Client: The target is a FIMAH domain-containing protein from Virgibacillus, with this sequence: MRRNYLLYTITTDDLTEKIAELKNQGEISGDETVRMLTMHLQAVKQFEKQQAAEKVVKHMDGFLQLLKRQYEVGDISEKGYRQMEIEAKSMQQQW

The starting minibinder is: PTKEEQEAIDKKVAKKIEKVYKKALKLLKKNKDKKIRFKIVVDYYSLMLQIIGKHGDDSEVIKKAAIKTNKELAKAVDNPNHKGILLNIVKLVQ

Computed backbone of the complex, before any changes:
């Protein structure tokens, strides 16, 4: 029986769920910010399904830049940004 | 698809990108409220990512259209956050 590394694999769905959690906790303030980040992750999800590692990494760089920008303008708290950044970089590093 | 068939597909996608750009530009010129403009930018961003994801980012015709239109749309917004979001698309397709 193969030990399934997927139990610890971070996916775009996991990141999307984290965004919703942070919104509910008040760490992300705007519905449009949630929608933008979520829609970006839907695009990454397509590349994830294709196993297109270079595109996943490239578009996760774009996600991280969006995240940083929303933090800089105050739509995401520092706590929310750091938690999201850590998980997003961890997902990206798997590829 | 043949080379010629793929070129025809890419030209149609580039025309779609121009159409999406023109609609967003019209809406931005019509609406000056920050919240409405942010929604327009997010709607546009989402559509562009869907197009790039579906048709790939490898076509020079599609990349040129995306770069041109996103740079032009970024010029039409004053908000640094909105401008940065639009320019993020340029970086993604290069």
């Amino acid at each position: 029986m193969r030990r399934n590394y997927l139990l610890y694999t971070i996916t775009t769905d996991d990141l999307t769920e984290k965004i919703a959690e942070l919104k509910n906790q008040g760490e992300i303030s705007g519905d449009e910010t949630v929608r933008m980040l979520t829609m970006h992750l839907q695009a990454v999800k397509q590349f994830e399904k294709q196993q297109a590692a270079e595109k996943v990494v490239k578009h996760m760089d774009g996600f991280l830049q969006l995240l940083k920008r929303q933090y800089e303008v105050g739509d995401i708290s520092e706590k929310g940004y750091r938690q999201m950044e850590i998980e997003a970089k961890s997902m990206q590093q798997q590829w | 698809p043949t080379k010629e068939e793929q070129e025809a597909i890419d030209k149609k996608v580039a025309k779609k990108i121009e159409k999406v750009y023109k609609k967003a530009l019209k809406l931005l010129k019509k609406n000056k409220d920050k919240k409405i403009r942010f929604k327009i930018v997010v709607d546009y961003y989402s559509l562009m990512l869907q197009i790039i994801g579906k048709h790939g980012d490898d076509s020079e015709v599609i990349k040129k259209a995306a770069i041109k239109t996103n740079k032009e749309l970024a010029k039409a917004v004053d908000n640094p956050n909105h401008k940065g979001i639009l320019l993020n698309i340029v970086k993604l397709v290069q």

Consultant: Every structure and binding change here comes from a computer model's assessment of predicted interfaces, not from measurement.

Client: What does I85W in the binder do to affinity?

Consultant: It sharply reduces predicted affinity. Ile85, in helix 4, rests against the target's Met36 and Leu66. Tryptophan keeps both contacts and adds a hydrogen bond to the target's Gln70, but the binder's Tyr45 loses touch with Leu66. The large ring may crowd its neighbors.

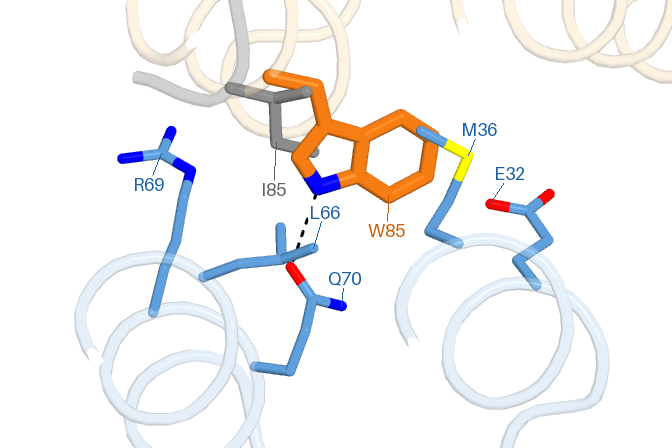
I85W near the target's Met36, Leu66 and Gln70, with the old side chain gray, the new one orange and target residues blue. In every panel, a dashed line is a polar contact in that particular model; only those that persist from model to model count as bonds in the text.

Client: If you tried L49P, G56V and L92V together, what would you anticipate?

Consultant: A steep predicted decline. The binder's Leu49 lies against the target's His40 and Ala43, whereas proline only grazes Ala43 and could distort helix 2. Val92 keeps the target's Lys58 and His59 but loses His40, and Val56, in a loop, makes no lasting contact. No single change can be blamed.

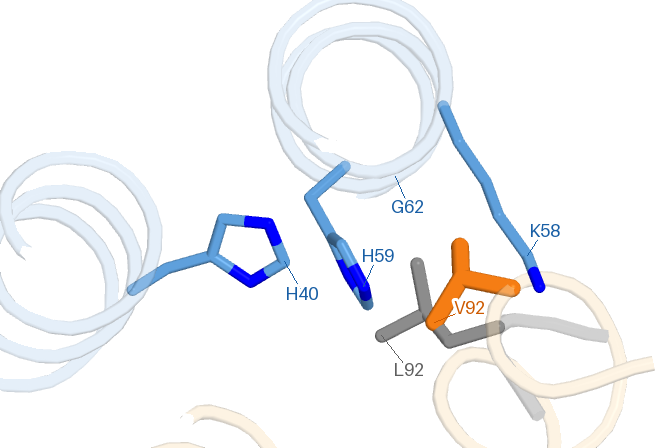
L92V beside the target's His40, Lys58, His59 and Gly62.

Client: Would V20L hurt the binder's grip?

Consultant: No, it is predicted to improve it, and this design becomes the template. Neither residue at this helix 1 position has steady contact with the target. Elsewhere, the binder's Val42 gains the target's Glu32 and its Ile52 gains Phe47, while its Ile85 loses Leu66. Leucine may act indirectly, by adjusting how the binder's helices sit together.

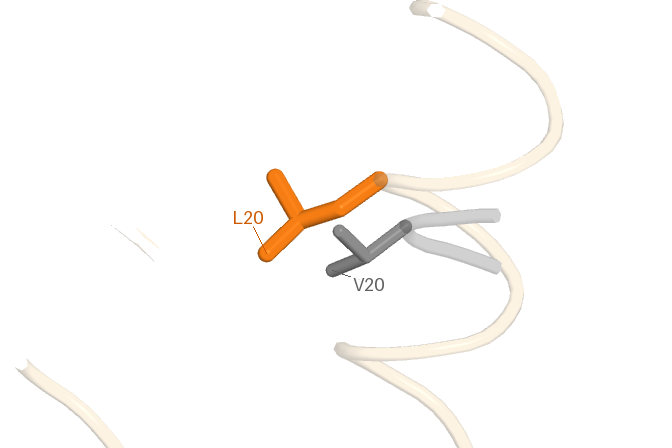
V20L, with no target residue close enough to show.

Client: What effect does K91G have on affinity?

Consultant: The model says it lowers it. The binder's Lys91 only brushes the target's Gln65, and glycine only brushes Lys58, so direct contacts explain little. Glycine's flexibility may loosen the end of helix 4.

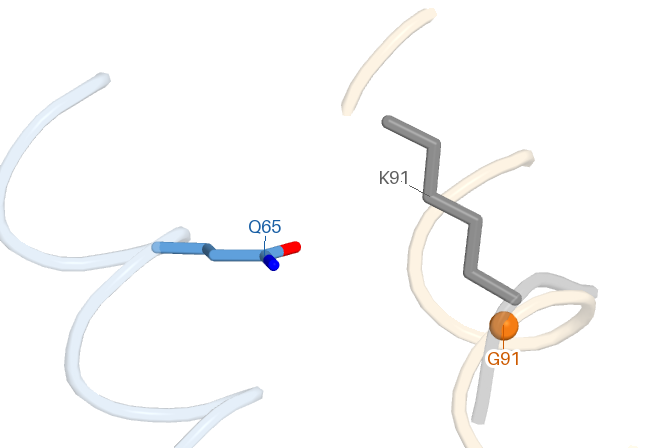
K91G near the target's Gln65.

Client: What would you expect from Y45W?

Consultant: A large drop in predicted binding. Tyr45, in the binder's helix 2, nestles among the target's Met36, His40 and Leu66 and hydrogen-bonds to His40. Tryptophan touches all three but loses that bond, and the binder's Ile52 leaves the target's Phe47. The wider ring probably fits less well, so we keep tyrosine.

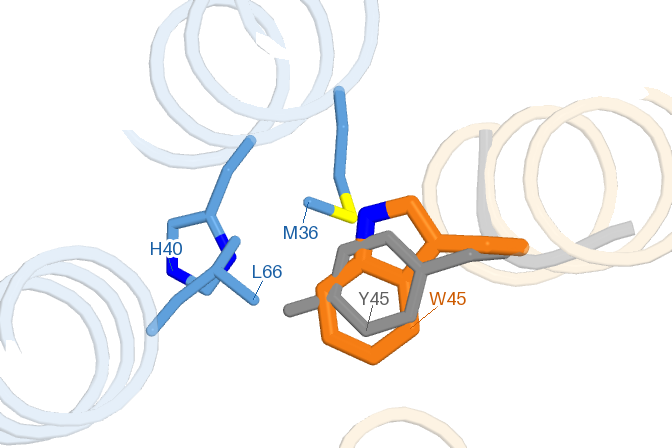
Y45W among the target's Met36, His40 and Leu66.

Client: Would N81Q weaken the hold on the target?

Consultant: Yes, the prediction is weaker binding. The binder's Asn81, in helix 4, hydrogen-bonds to the target's Gln70 and touches Arg69 and Val73. Glutamine adds a bond to Asp75 but gives up Arg69, and the binder's Leu49 loses the target's Ala43. The extra length may shift the binder at a cost the new bond cannot repay.

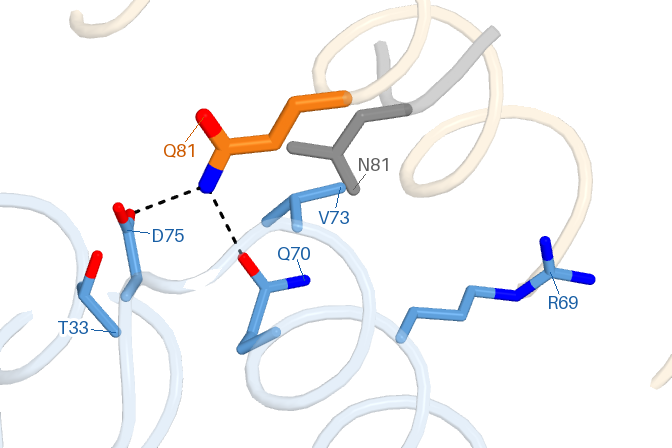
N81Q with the target's Arg69, Gln70, Val73 and Asp75.

Client: What does Q50E do to affinity?

Consultant: It leaves predicted affinity about the same. The binder's Gln50, in helix 2, leans on the target's Met39, while glutamate finds no steady partner. That contact seems to contribute little, and the template keeps Gln50.

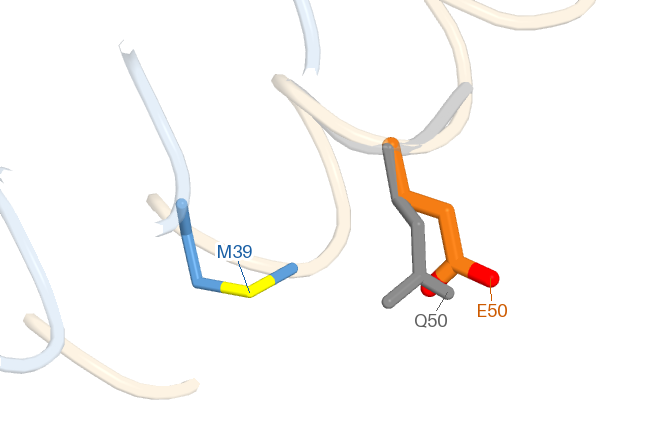
Q50E near the target's Met39.

Client: If you combined K39L, V42I and N88E, what would you anticipate?

Consultant: Much weaker predicted binding. The binder's Leu39 still touches the target's Glu32 and removes a positive charge near Arg35, which Ile42 now reaches. Glu88 trades asparagine's hydrogen bond to the backbone of the target's Gly62 for contact with Leu66 and a salt bridge to Arg69. These look like gains, but the binder's Tyr45 loses its packing against the target's His40. The changes cannot be judged separately.

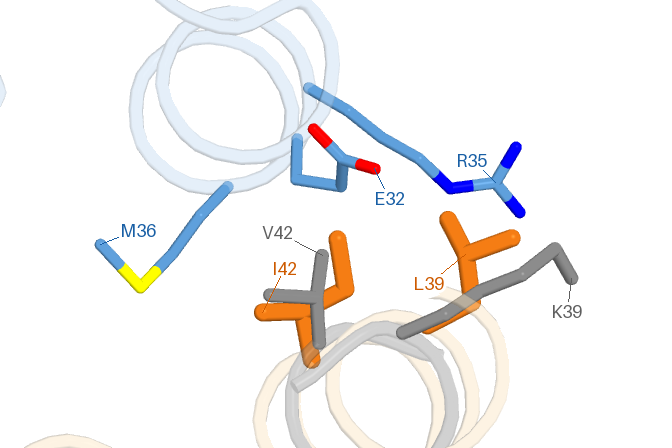
V42I and K39L facing the target's Glu32, Arg35 and Met36.

Client: Would I85R hurt the grip?

Consultant: Yes, predicted binding falls a long way. In the template, the binder's Ile85 touches the target's Met36. With arginine the model cannot place the binder reliably, so there are no new contacts to interpret. Taken with the tryptophan result, this suggests the site needs a compact, nonpolar side chain.

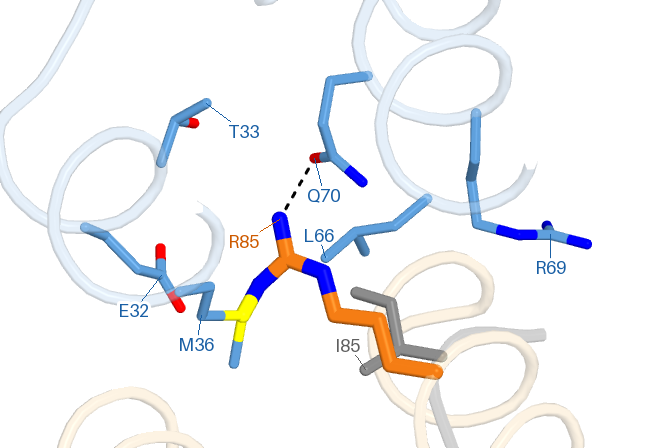
I85R in an uncertain placement near the target's Met36, Leu66 and Gln70.

Client: How does S46E affect affinity?

Consultant: It reduces it in the prediction. The binder's Ser46, in helix 2, sits against the target's Met39. Glutamate keeps that contact and forms a salt bridge with Arg35, but the binder's Val42 and Tyr45 lose packing against the target's Glu32 and His40, respectively. A small side chain may let the helix settle better.

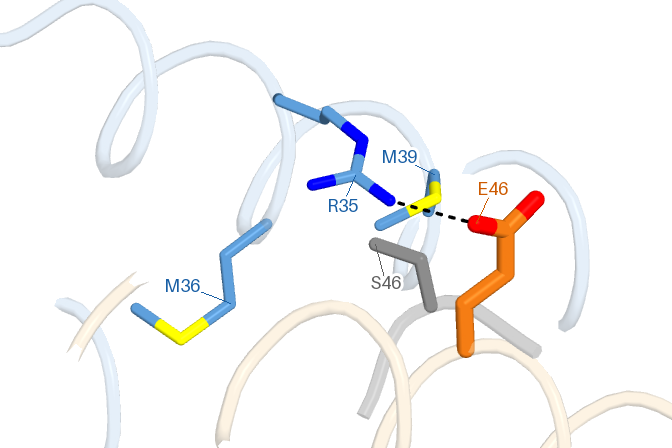
S46E beside the target's Arg35, Met36 and Met39.

Client: What outcome would you expect from D43E, N88D and L92R?

Consultant: A large computed decline. The binder's Asp43 has a salt bridge with the target's Arg35, which Glu43 hardly reaches. Asp88 exchanges the bond to the target's Gly62 for a bridge to Arg69, and Arg92 puts a positive charge against the target's Lys58. The lost bridge and charge repulsion are both plausible causes, but neither is isolated.

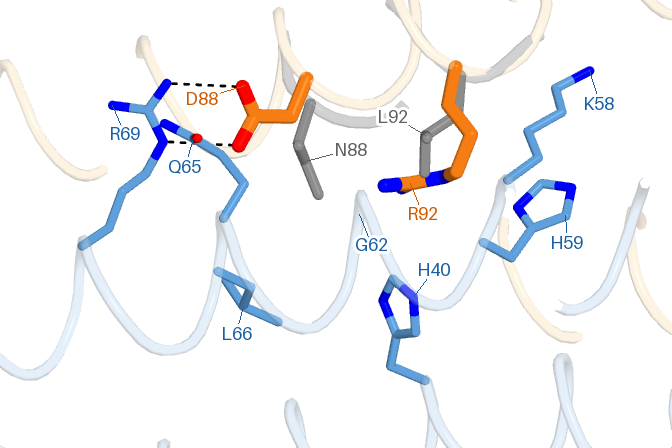
L92R and N88D near the target's Lys58, His59, Gly62, Gln65 and Arg69.

Client: Would Y45M weaken binding?

Consultant: Yes, by a wide predicted margin. At the binder's position 45, methionine keeps only the target's Met36, losing Leu66 and both the packing and the hydrogen bond with His40. A flexible chain seems a poor substitute for tyrosine's flat, polar-tipped ring.

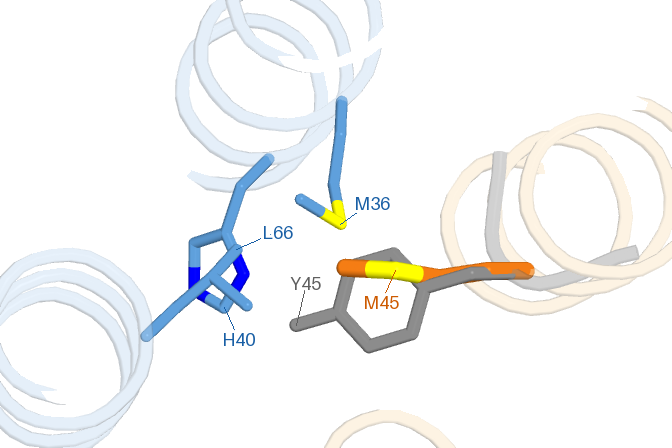
Y45M with the target's Met36, His40 and Leu66.

Client: What do Y45H, L49I and L92N together do to affinity?

Consultant: They leave it roughly level in the model, so the template stays. The binder's His45 holds only the target's Met36, and Asn92 just skims the area around His59. However, Ile49 adds the target's Met39, and the binder's Ile85 and Asn88 both gain Leu66. These gains may offset the losses, or histidine's small ring may be tolerable. Either way, the hydrogen bond from position 45 to the target's His40 does not appear indispensable.

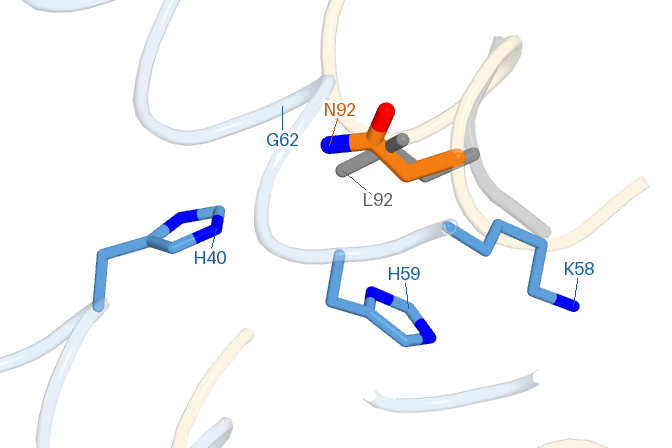
L92N near the target's His40, Lys58, His59 and Gly62.

Client: If you tried F38Y, L49M and N88L, what would you anticipate?

Consultant: A predicted improvement, and all three carry forward into the template. The binder's Phe38, in helix 2, touches only the target's Glu32. Tyrosine adds Met36 and, with a hydroxyl now available, hydrogen bonds to Thr33 and Gln70. Met49 reaches the target's Met39 while keeping His40 and Ala43. Leu88 gives up the backbone bond to the target's Gly62 and lies across Gly62, Gln65 and Leu66, a patch that plausibly suits a nonpolar side chain. The credit belongs to the three as a set.

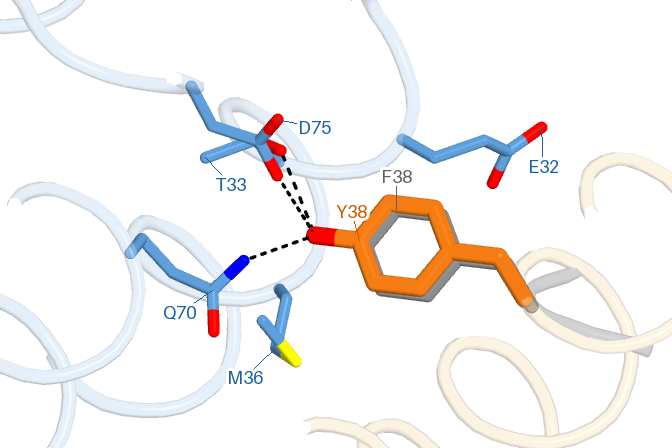
F38Y beside the target's Glu32, Thr33, Met36 and Gln70.

Client: Would K39T hurt the grip?

Consultant: No, predicted binding holds about steady. The binder's Lys39, in helix 2, touches the target's Glu32 but sits near the similarly charged Arg35. Threonine removes that charge and hydrogen-bonds to Glu32. The lack of benefit suggests the repulsion is minor, and Lys39 stays.

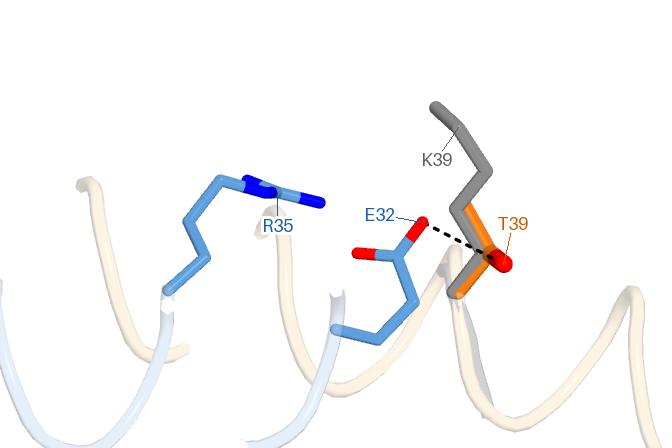
K39T near the target's Glu32 and Arg35.

Client: What do Y45M, P80Q and K91E do to affinity?

Consultant: They cut predicted affinity heavily. The binder's Met45 touches the target's Met39 in place of Met36, His40 and Leu66, and its Tyr38 loses Glu32, Thr33 and Met36. Glu91 drops the hydrogen bond that lysine makes to the target's Gln65 in this template, while position 80 only grazes Arg69 either way. Y45M is the likeliest cause, given its earlier result alone, though the others may contribute.

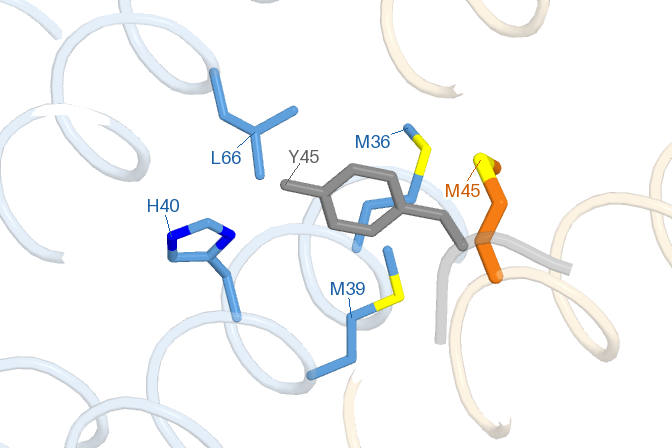
Y45M near the target's Met36, Met39, His40 and Leu66.

Client: What would you expect from K39V, G53R and N81W?

Consultant: A major decline, according to the model. The binder's Val39 scarcely meets the target's Glu32. Arg53, replacing a glycine in helix 2, lies against the target's Gln42, Ala43 and Gln46, and Trp81 retains Gln70 and Val73. Meanwhile the binder's Tyr38 loses its bond to the target's Thr33, and its Met49 loses Ala43. The two bulky additions may displace existing contacts, though the combination leaves that uncertain.

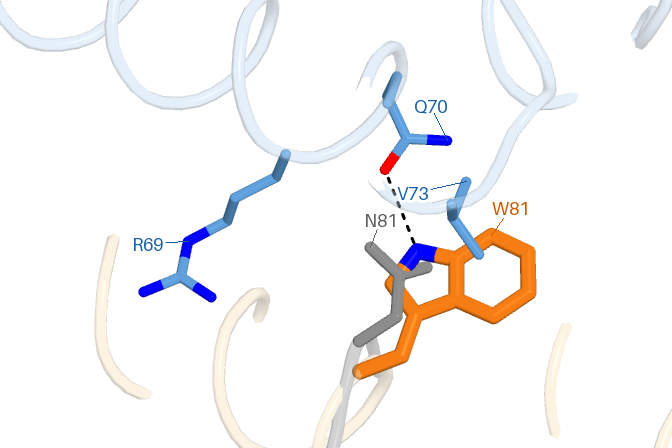
N81W with the target's Arg69, Gln70 and Val73.

Client: Would L88I weaken the hold?

Consultant: No, binding is predicted to stay much the same, and the template keeps leucine. The binder's Ile88 covers the same target residues, Gly62, Gln65 and Leu66. Helix 4 gains a little contact, while the binder's Met49 and Gln50 lose the target's Met39. Either nonpolar shape seems to fit.

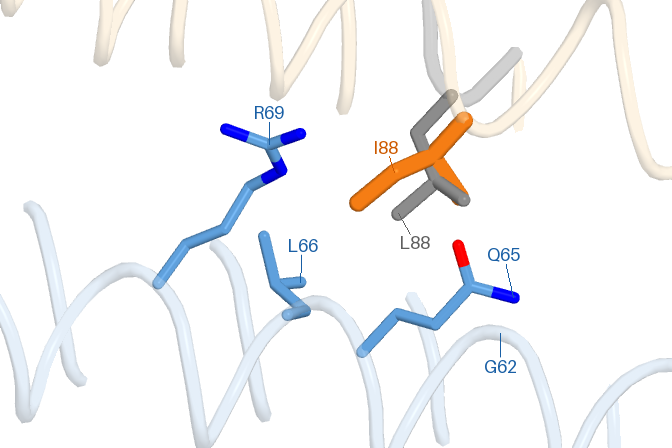
L88I against the target's Gly62, Gln65 and Leu66.

Client: Which design is best overall?

Consultant: The one carrying V20L, F38Y, L49M and N88L. It is predicted to bind far better than the starting design, with a confidently modelled interface. Its sequence is: PTKEEQEAIDKKVAKKIEKLYKKALKLLKKNKDKKIRYKIVVDYYSLMMQIIGKHGDDSEVIKKAAIKTNKELAKAVDNPNHKGILLLIVKLVQ

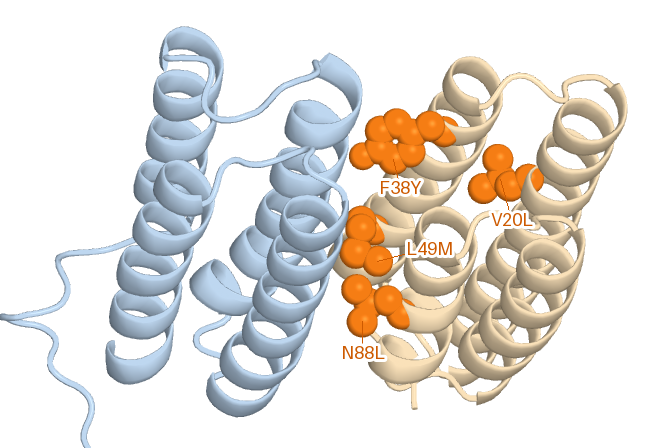
The final complex, with the target pale blue, the binder pale orange and side chains that differ from the start as orange spheres.

Client: What does this target want from a binder?

Consultant: The predictions favor close packing by helices 2 and 4 over the target's Met36, Met39, His40 and Leu66. On the binder, that means tyrosine at 45, a compact nonpolar residue at 85, and small residues such as Ser46 and Asn81. They also favor Tyr38, Met49 and Leu88 as a group, with isoleucine acceptable at 88, and Leu20 away from the interface. Around the edges, the best design keeps salt bridges from its Asp43 to the target's Arg35, and from its Asp57 and Asp58 to the target's Lys55 and Lys58 region. Binder positions 39 and 50 tolerate some change.

The predictions argue against tryptophan or arginine at the binder's 85, tryptophan or methionine at 45, glutamate at 46, glutamine at 81 and glycine at 91. Proline at 49, acidic residues at 88 and arginine at 92 are suspect, though seen only in combinations. In these models, an added hydrogen bond or salt bridge is a poor trade when it unsettles the surrounding packing.